# Side-chain swaps in a nanobody against an LprI family protein

The target is a lysozyme inhibitor LprI family protein from Nostocales.

Target sequence: MNVCTQLSYQNADQKLNQVYQQLLPKLEKSRRQKLIFAQQAWIKFRDTSCEFEKSRYEQGSIVATVYLTCLEKTTKQRTQQLQEYLKPDP

Starting nanobody (the binder), numbered sequentially along the chain: QVQLQESGGGLVQAGDSLRLSCTTSGSTSGILRMGWFRQAPGEEREFGASITRRGSTDYADSVKGRFTISRDNAKNTVYLQMNSLKAEDTAVYYCAASNTSLFTTEEAFRYWGQGTQVTVSS

In silico complex, binder last:
Amino acid sequence: MNVCTQLSYQNADQKLNQVYQQLLPKLEKSRRQKLIFAQQAWIKFRDTSCEFEKSRYEQGSIVATVYLTCLEKTTKQRTQQLQEYLKPDP
Amino acid sequence: QVQLQESGGGLVQAGDSLRLSCTTSGSTSGILRMGWFRQAPGEEREFGASITRRGSTDYADSVKGRFTISRDNAKNTVYLQMNSLKAEDTAVYYCAASNTSLFTTEEAFRYWGQGTQVTVSS
């Protein structure tokens, strides 16, 4: 059943977007475009990496679960990375 | 392994309406945003409208108030209702899908249909 896994992935995406949207306006203008480019590249990296992960499982319903779980986990990792930028400088 | 199939294009008169449809099939579980881009002859492809899996919509300024994007999750279909068509709307319309709900820019869309021609004569 992929419904719960799909919802978990959507929730991870929503949280990432929230953190990204909090971070972007706090940056100087010259750094904003760099973050935009990095995030766009990261999305492509996540998507292709998770395609690679699911390729171990050529058949059956488990392929979608592996893919969605990979998308969720990597999205949560990216959220943590962006959250570090929201912390005050030491 | 995501397939997008557009339909509903054609030749119409200025002021007319058209409804485009885009049906998705294949491994669609990662898709979070569906959208429509268009490309007029000799122009770069430009964003028209998009809708997220949760239902949030975005429109280019040039089509706001005239175009409406919607989706039917049960049919895996996204629609673009185009009202008050103008000659400037003449373009090939592409359905596109993305695994993120954040960006509406072309490079964020991983999957693309073949396009359907919309021609608006004056």

All structures and binding effects described here are computed rather than measured.

Mutant 1. Carrying p.Ser29Ala, the binder is predicted to interact with the target more strongly than the starting design does. In the binder's CDR1 loop, Ser29 rests against target Leu68 and makes a backbone hydrogen bond to target Gln6. Alanine gives up that bond but touches both Ala64 and Leu68, a nonpolar patch that plausibly suits a methyl group. Elsewhere, the backbone bond of binder Gly30 moves from target Tyr9 to Gln6, binder Arg54 meets target Gln10, and binder Thr100 bonds to target Asp13. The swap is kept.

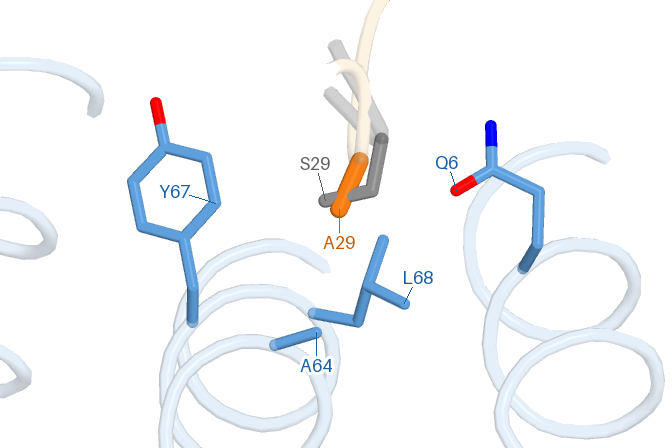
The p.Ser29Ala site with target Gln6, Ala64, Tyr67 and Leu68, showing the old side chain in gray, the new one in orange and target residues in blue. The close-ups each come from a single predicted structure, whose polar contacts are dashed; the text counts only contacts that most of the models share.

Mutant 2. The p.Gly30Trp variant is predicted to bind more strongly than the best design so far. Glycine offers only its backbone bond to target Gln6, whereas tryptophan spreads across target Ala64, Tyr67, Leu68 and Leu71. Covering this hydrophobic surface with a large ring probably outweighs losing that bond and the contact between binder Ala29 and Ala64. Trp30 is carried forward.

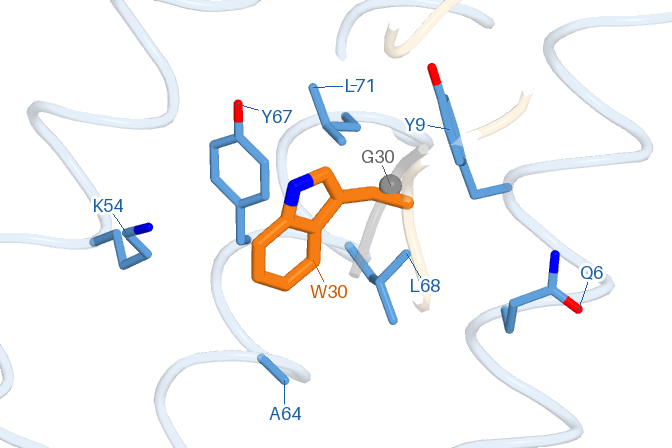
The p.Gly30Trp site with target Ala64, Tyr67, Leu68 and Leu71.

Mutant 3. On this prediction, p.Tyr111Arg would make binding much weaker. Binder Tyr111, in CDR3, only grazes target Glu51 and Tyr67, and arginine finds no stable partner. Binder Arg54 and Arg110 each gain a contact, but Trp30 loses target Ala64, Leu68 and Leu71. The tyrosine may therefore help indirectly, by supporting the arrangement of the loops, and it stays.

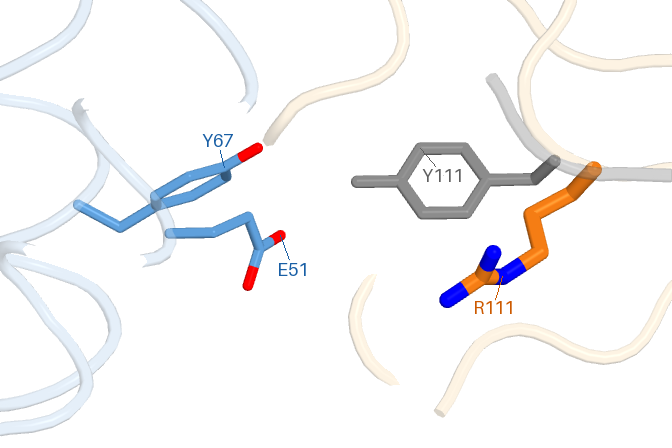
The p.Tyr111Arg site with target Glu51 and Tyr67.

Mutant 4. With p.Ala29Gly, p.Arg54Gly and p.Asn99His, the binder is expected to bind far less tightly. Gly29 largely lets go of target Leu68. In CDR2, Gly54 forfeits arginine's hydrogen bonds to target Asn11 and Gln14 and scarcely reaches Gln10. In CDR3, His99 retains most of asparagine's contacts but loses the backbone bond to target Arg46. The glycines remove contact surface and may loosen the loops, though no single swap can be blamed. None is kept.

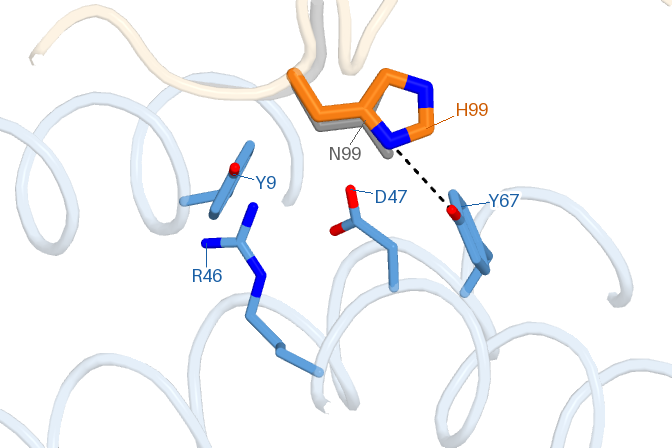
The p.Asn99His site with target Tyr9, Arg46, Asp47 and Tyr67.

Mutant 5. Calculations indicate that p.Ser27Thr is roughly neutral toward complex formation. Serine and threonine alike only brush target Ala64 from the edge of CDR1, so the added methyl group seems to have little to do. Ser27 remains.

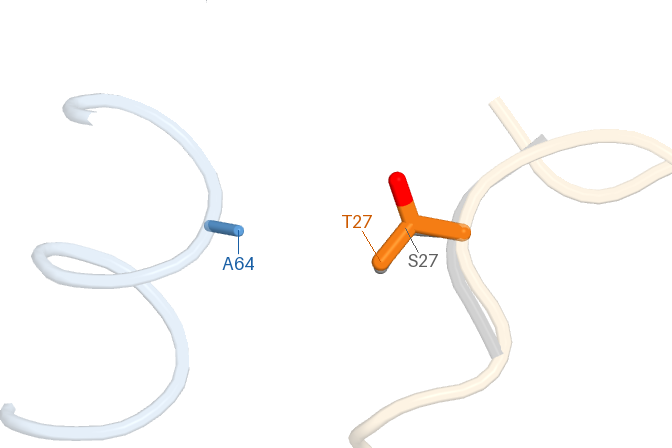
The p.Ser27Thr site with target Ala64.

Mutant 6. Predicted binding after p.Ala29Ser, p.Trp30Gly and p.Thr104Pro is sharply reduced. The first two swaps restore the original CDR1, with its backbone bonds to target Gln6 and Tyr9, and strip the ring from the patch around target Tyr67. Neither threonine nor proline at binder position 104 holds a lasting contact. Undoing two earlier gains probably explains much of the drop, although proline may contribute. The mutant is discarded.

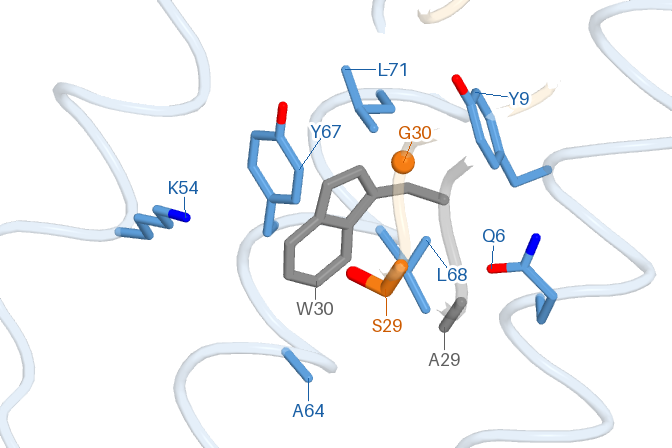
The p.Trp30Gly and p.Ala29Ser sites with target Gln6, Tyr9, Ala64, Tyr67, Leu68 and Leu71.

Mutant 7. Carrying p.Trp30Val, p.Thr100Ala and p.Ser101Thr, the binder forms a weaker modelled interaction than the best design so far. The smaller Val30 reaches target Tyr67 and Leu68 but misses Ala64 and Leu71. In CDR3, Ala100 still touches target Ile43 but has no hydroxyl for Asp13, while Thr101 preserves serine's hydrogen bonds to target Asp13 and Asn17. Reduced hydrophobic coverage is one plausible cause, and all three swaps are dropped.

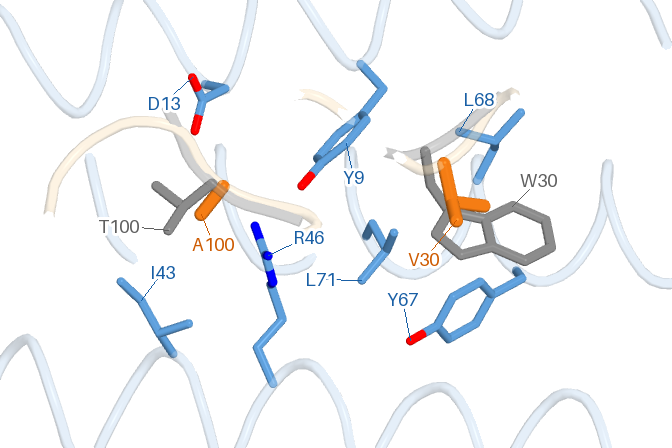
The p.Trp30Val and p.Thr100Ala sites with target Asp13, Ile43, Tyr67, Leu68 and Leu71.

Mutant 8. The variant with p.Trp30Phe, p.Arg54Leu and p.Tyr111Arg is predicted to bind much less strongly. Phe30 touches only target Tyr67, and Leu54 lies against target Gln10 and Gln14 without arginine's hydrogen bonds. Arg111 now forms a salt bridge with target Glu51, but sits near the like charge of target Lys54. Binder residues 99, 101 and 105 each lose a hydrogen bond as well. The new salt bridge apparently cannot offset these costs, and nothing is retained.

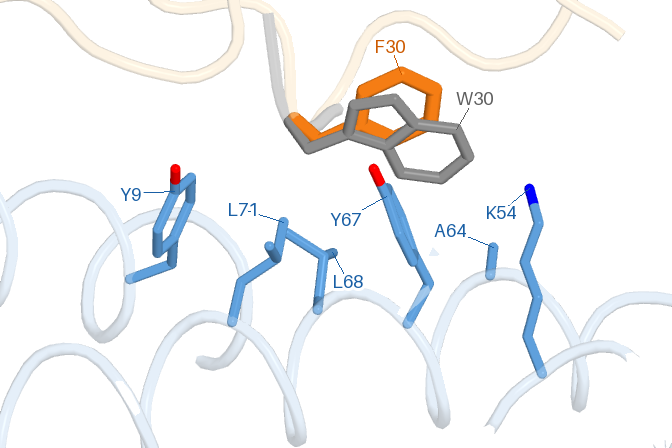
The p.Trp30Phe site with target Ala64, Tyr67, Leu68 and Leu71.

Mutant 9. On this prediction, p.Leu32Met would make binding essentially no different. Both CDR1 side chains lie against target Tyr9, Gln10 and Asp13, suggesting that either medium-sized hydrophobic residue fills the space. Small gains and losses elsewhere appear to cancel, and Leu32 stays.

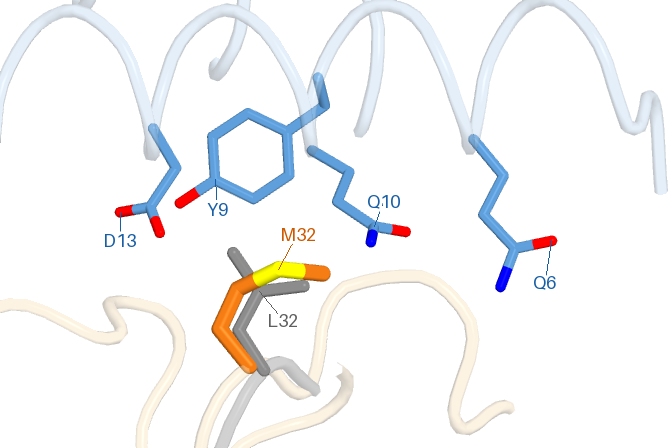
The p.Leu32Met site with target Tyr9, Gln10 and Asp13.

Mutant 10. With p.Leu102Phe, the binder is expected to bind about as tightly. The ring covers the same target residues as this CDR3 leucine: Asn17, Tyr20 and Gln21. Binder Glu107 gains contact with target Lys44, while binder Thr100 loses its bond to target Asp13 and binder Phe103 leaves target Gln40. The site seems to accept an aromatic ring without rewarding it, so the swap is not adopted.

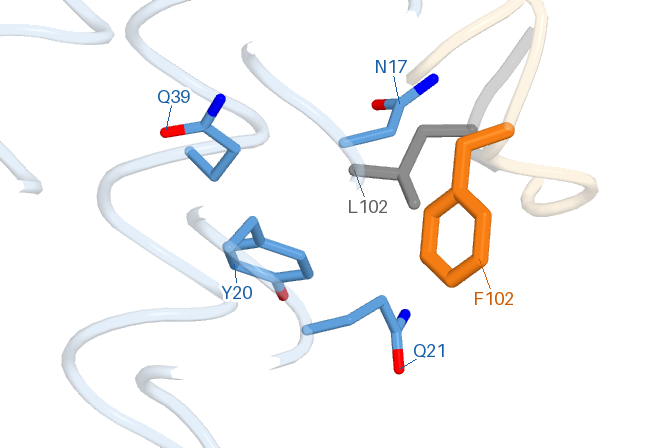
The p.Leu102Phe site with target Asn17, Tyr20 and Gln21.

Mutant 11. Calculations indicate that p.Leu32Tyr, p.Arg54Thr and p.Phe103Leu together strongly disfavor complex formation. No reliable binding pose emerges, so only the old contacts offer clues. Binder Phe103 normally sits among target Tyr20, Gln39, Gln40 and Ile43, a space leucine may underfill. Tyrosine could crowd position 32, and threonine is probably too short to reproduce the bonds of Arg54. The swaps are set aside.

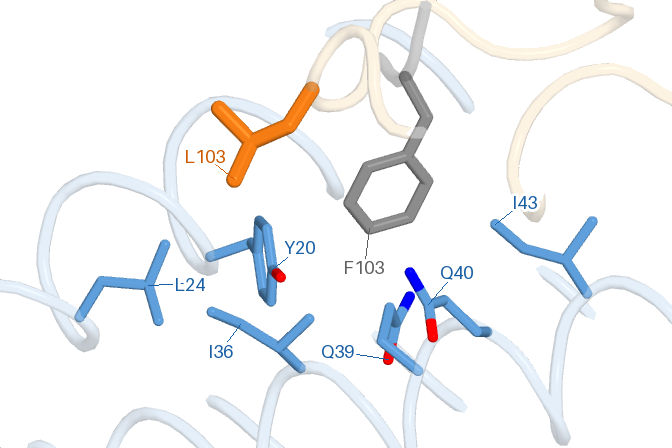
The p.Phe103Leu site with target Tyr20, Gln39, Gln40 and Ile43.

Mutant 12. Predicted binding after p.Asn99Leu, p.Thr100Gln and p.Leu102Tyr is improved. Leu99 keeps the backbone bond to target Tyr9, gives up asparagine's bonds to Arg46, Asp47 and Tyr67, and nestles against Asp47, Tyr67 and Leu71. Gln100 stays on target Ile43 without threonine's bond to Asp13, and Tyr102 covers the same residues as leucine. Binder Trp30 withdraws from target Leu68 and Leu71. Nonpolar packing at position 99 may be worth more than the lost hydrogen bonds, but the credit belongs to the set. All three swaps enter the best design so far.

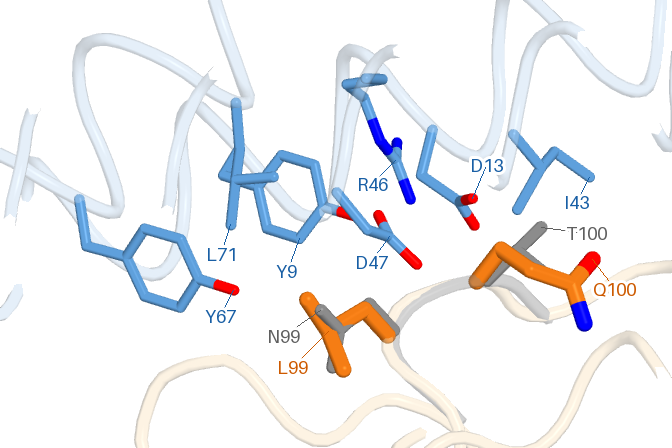
The p.Asn99Leu and p.Thr100Gln sites with target Tyr9, Asp13, Ile43, Asp47, Tyr67 and Leu71.

Mutant 13. Carrying p.Ala29Leu, p.Leu99Ile and p.Arg110Lys, the binder is predicted to interact more weakly than the best design so far. Leu29 reaches target Asn2, Gln6 and Leu68, where alanine now makes little contact, and binder Trp30 regains Leu68. However, Ile99, which branches closer to the backbone, loses target Tyr67. Lys110 exchanges arginine's salt bridge with target Asp47 for one with Glu51, and binder Thr105 loses its bond to target Gln40. The CDR3 losses may outweigh the CDR1 gains, and the mutant is dropped.

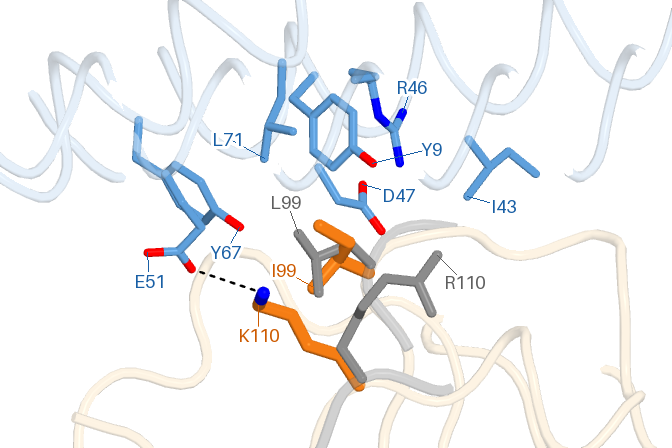
The p.Leu99Ile and p.Arg110Lys sites with target Asp47, Glu51, Tyr67 and Leu71.

Mutant 14. The variant with p.Trp30Phe, p.Arg53Glu and p.Ser101Thr is predicted to bind less strongly. Phe30 trades target Ala64 for Leu68 and Leu71 while holding Tyr67, and Thr101 again keeps serine's hydrogen bonds. In CDR2, Glu53 reverses the charge and nearly abandons arginine's contacts with target Gln6 and Gln10. That is the clearest loss, though its effect is not isolated. None of the swaps is kept.

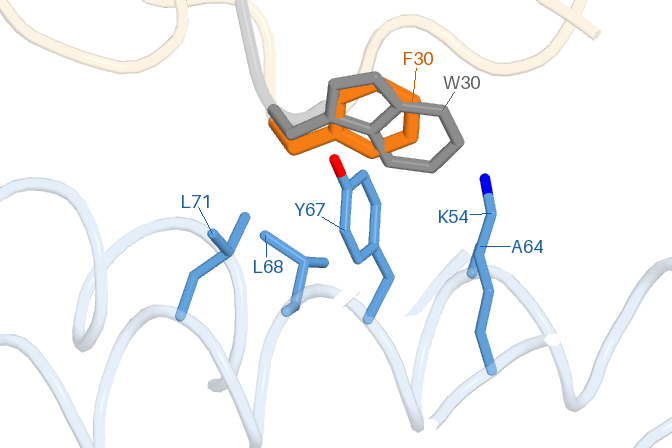
The p.Trp30Phe site with target Ala64, Tyr67, Leu68 and Leu71.

Mutant 15. On this prediction, p.Ser101Phe, p.Phe103Tyr and p.Tyr111Phe would make binding far weaker. The complex cannot be modelled with confidence. Phenylalanine at binder position 101 adds bulk and removes the hydroxyl that serves target Asp13 and Asn17. Tyr103 may have trouble accommodating its hydroxyl, while position 111 had little direct contact to lose. The best design so far stands.

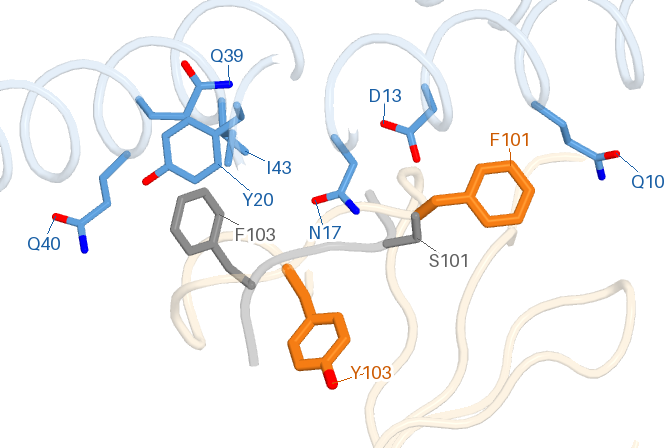
The p.Phe103Tyr and p.Ser101Phe sites with target Asp13, Asn17, Tyr20, Gln39, Gln40 and Ile43.

Mutant 16. With p.Arg54Val, p.Ser101Val and p.Arg110His, the binder is expected to bind much less tightly, and its placement is uncertain. Valine side chains cannot supply the hydrogen bonds from binder position 54 to target Asn11, or from 101 to target Asp13 and Asn17. Histidine, shorter and usually uncharged, is unlikely to maintain the salt bridge with target Asp47. All three are discarded.

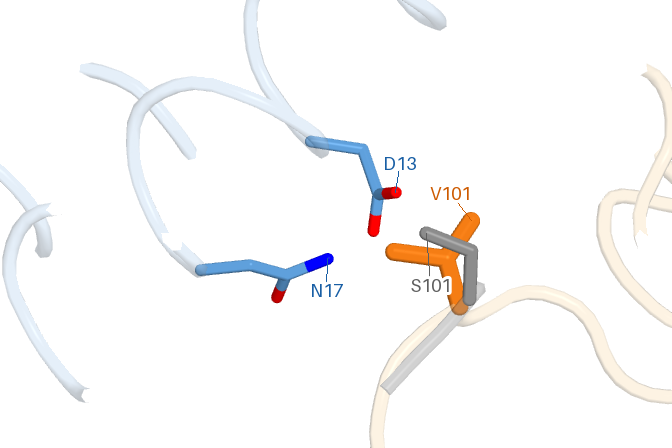
The p.Ser101Val swap laid onto the earlier design's pose, with target Asp13 and Asn17.

Mutant 17. Calculations indicate that p.Ala29Val, p.Leu32Phe and p.Phe103Trp together heavily disfavor complex formation, again leaving no dependable pose. Every swap adds bulk. Crowding is conceivable at binder position 32, beside target Tyr9, or at 103, between target Tyr20 and Ile43, but the cause is unresolved. The mutant is not carried forward.

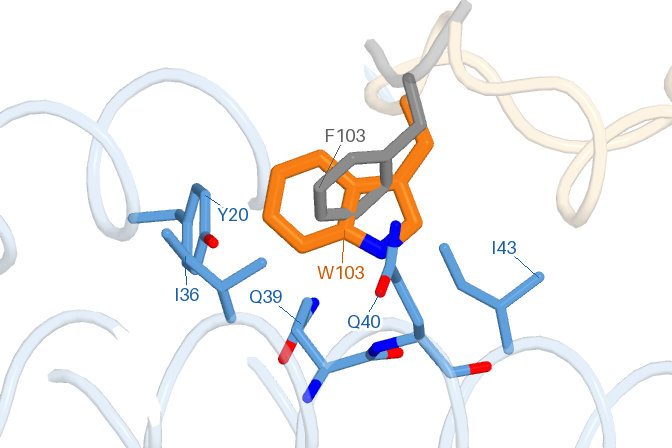
The p.Phe103Trp swap laid onto the earlier design's pose, with target Tyr20, Ile36, Gln39, Gln40 and Ile43.

Mutant 18. Predicted binding after p.Ser101Pro is greatly reduced, with no trustworthy pose. Binder Ser101 bonds to target Asp13 through both backbone and side chain, and also to Asn17. Proline lacks both the hydroxyl and the backbone NH, and restricts the loop's shape, any of which could explain the result. Serine stays.

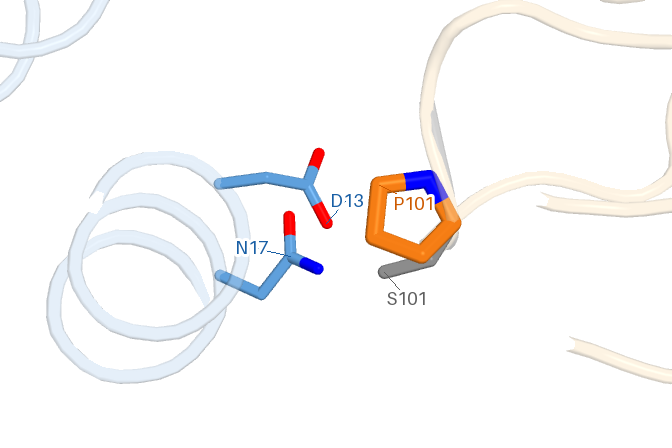
The p.Ser101Pro swap laid onto the earlier design's pose, with target Asp13 and Asn17.

The best design overall is mutant 12, which combines p.Ser29Ala, p.Gly30Trp, p.Asn99Leu, p.Thr100Gln and p.Leu102Tyr. Its interface is modelled with confidence, and it is predicted to bind far better than the starting design.

Final sequence: QVQLQESGGGLVQAGDSLRLSCTTSGSTAWILRMGWFRQAPGEEREFGASITRRGSTDYADSVKGRFTISRDNAKNTVYLQMNSLKAEDTAVYYCAASLQSYFTTEEAFRYWGQGTQVTVSS

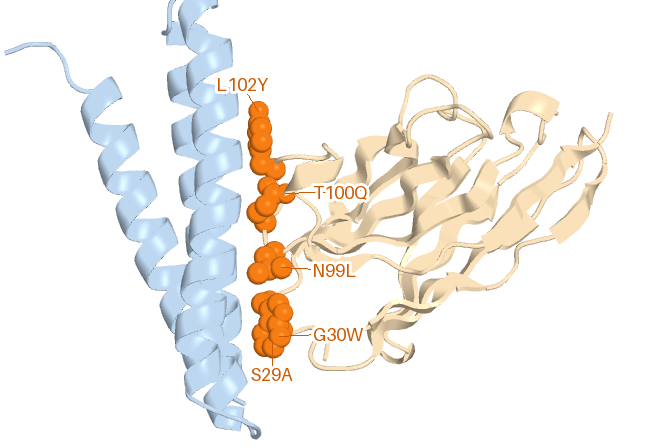
The whole final complex, with the target in pale blue, the binder in pale orange and side chains that differ from the start as orange spheres.

Against this target, the predictions favor nonpolar cover for the patch formed by Ala64, Tyr67, Leu68 and Leu71. Binder Ala29 and Trp30 each help as single swaps, and Leu99 joins them as part of a favorable trio. In CDR3, the predictions favor a small hydroxyl-bearing residue at 101, preferably serine, for target Asp13 and Asn17, and phenylalanine at 103 between target Tyr20 and Ile43. Binder Gln100 on target Ile43, Thr105 on Gln40 and Arg110 on Asp47 complete that loop's contacts, while the long arginines at binder positions 53 and 54 reach target Gln6, Gln10 and Asn11. Binder position 32 tolerates leucine or methionine, and 102 accepts leucine or an aromatic ring.

The clearest things to avoid are proline at binder position 101 and arginine at 111, each strongly unfavorable alone. Shrinking Trp30, placing a ring at 32, putting a nonpolar residue at 101, or replacing Phe103 or the contacting arginines also accompanies weaker predicted binding, though only in combination with other swaps.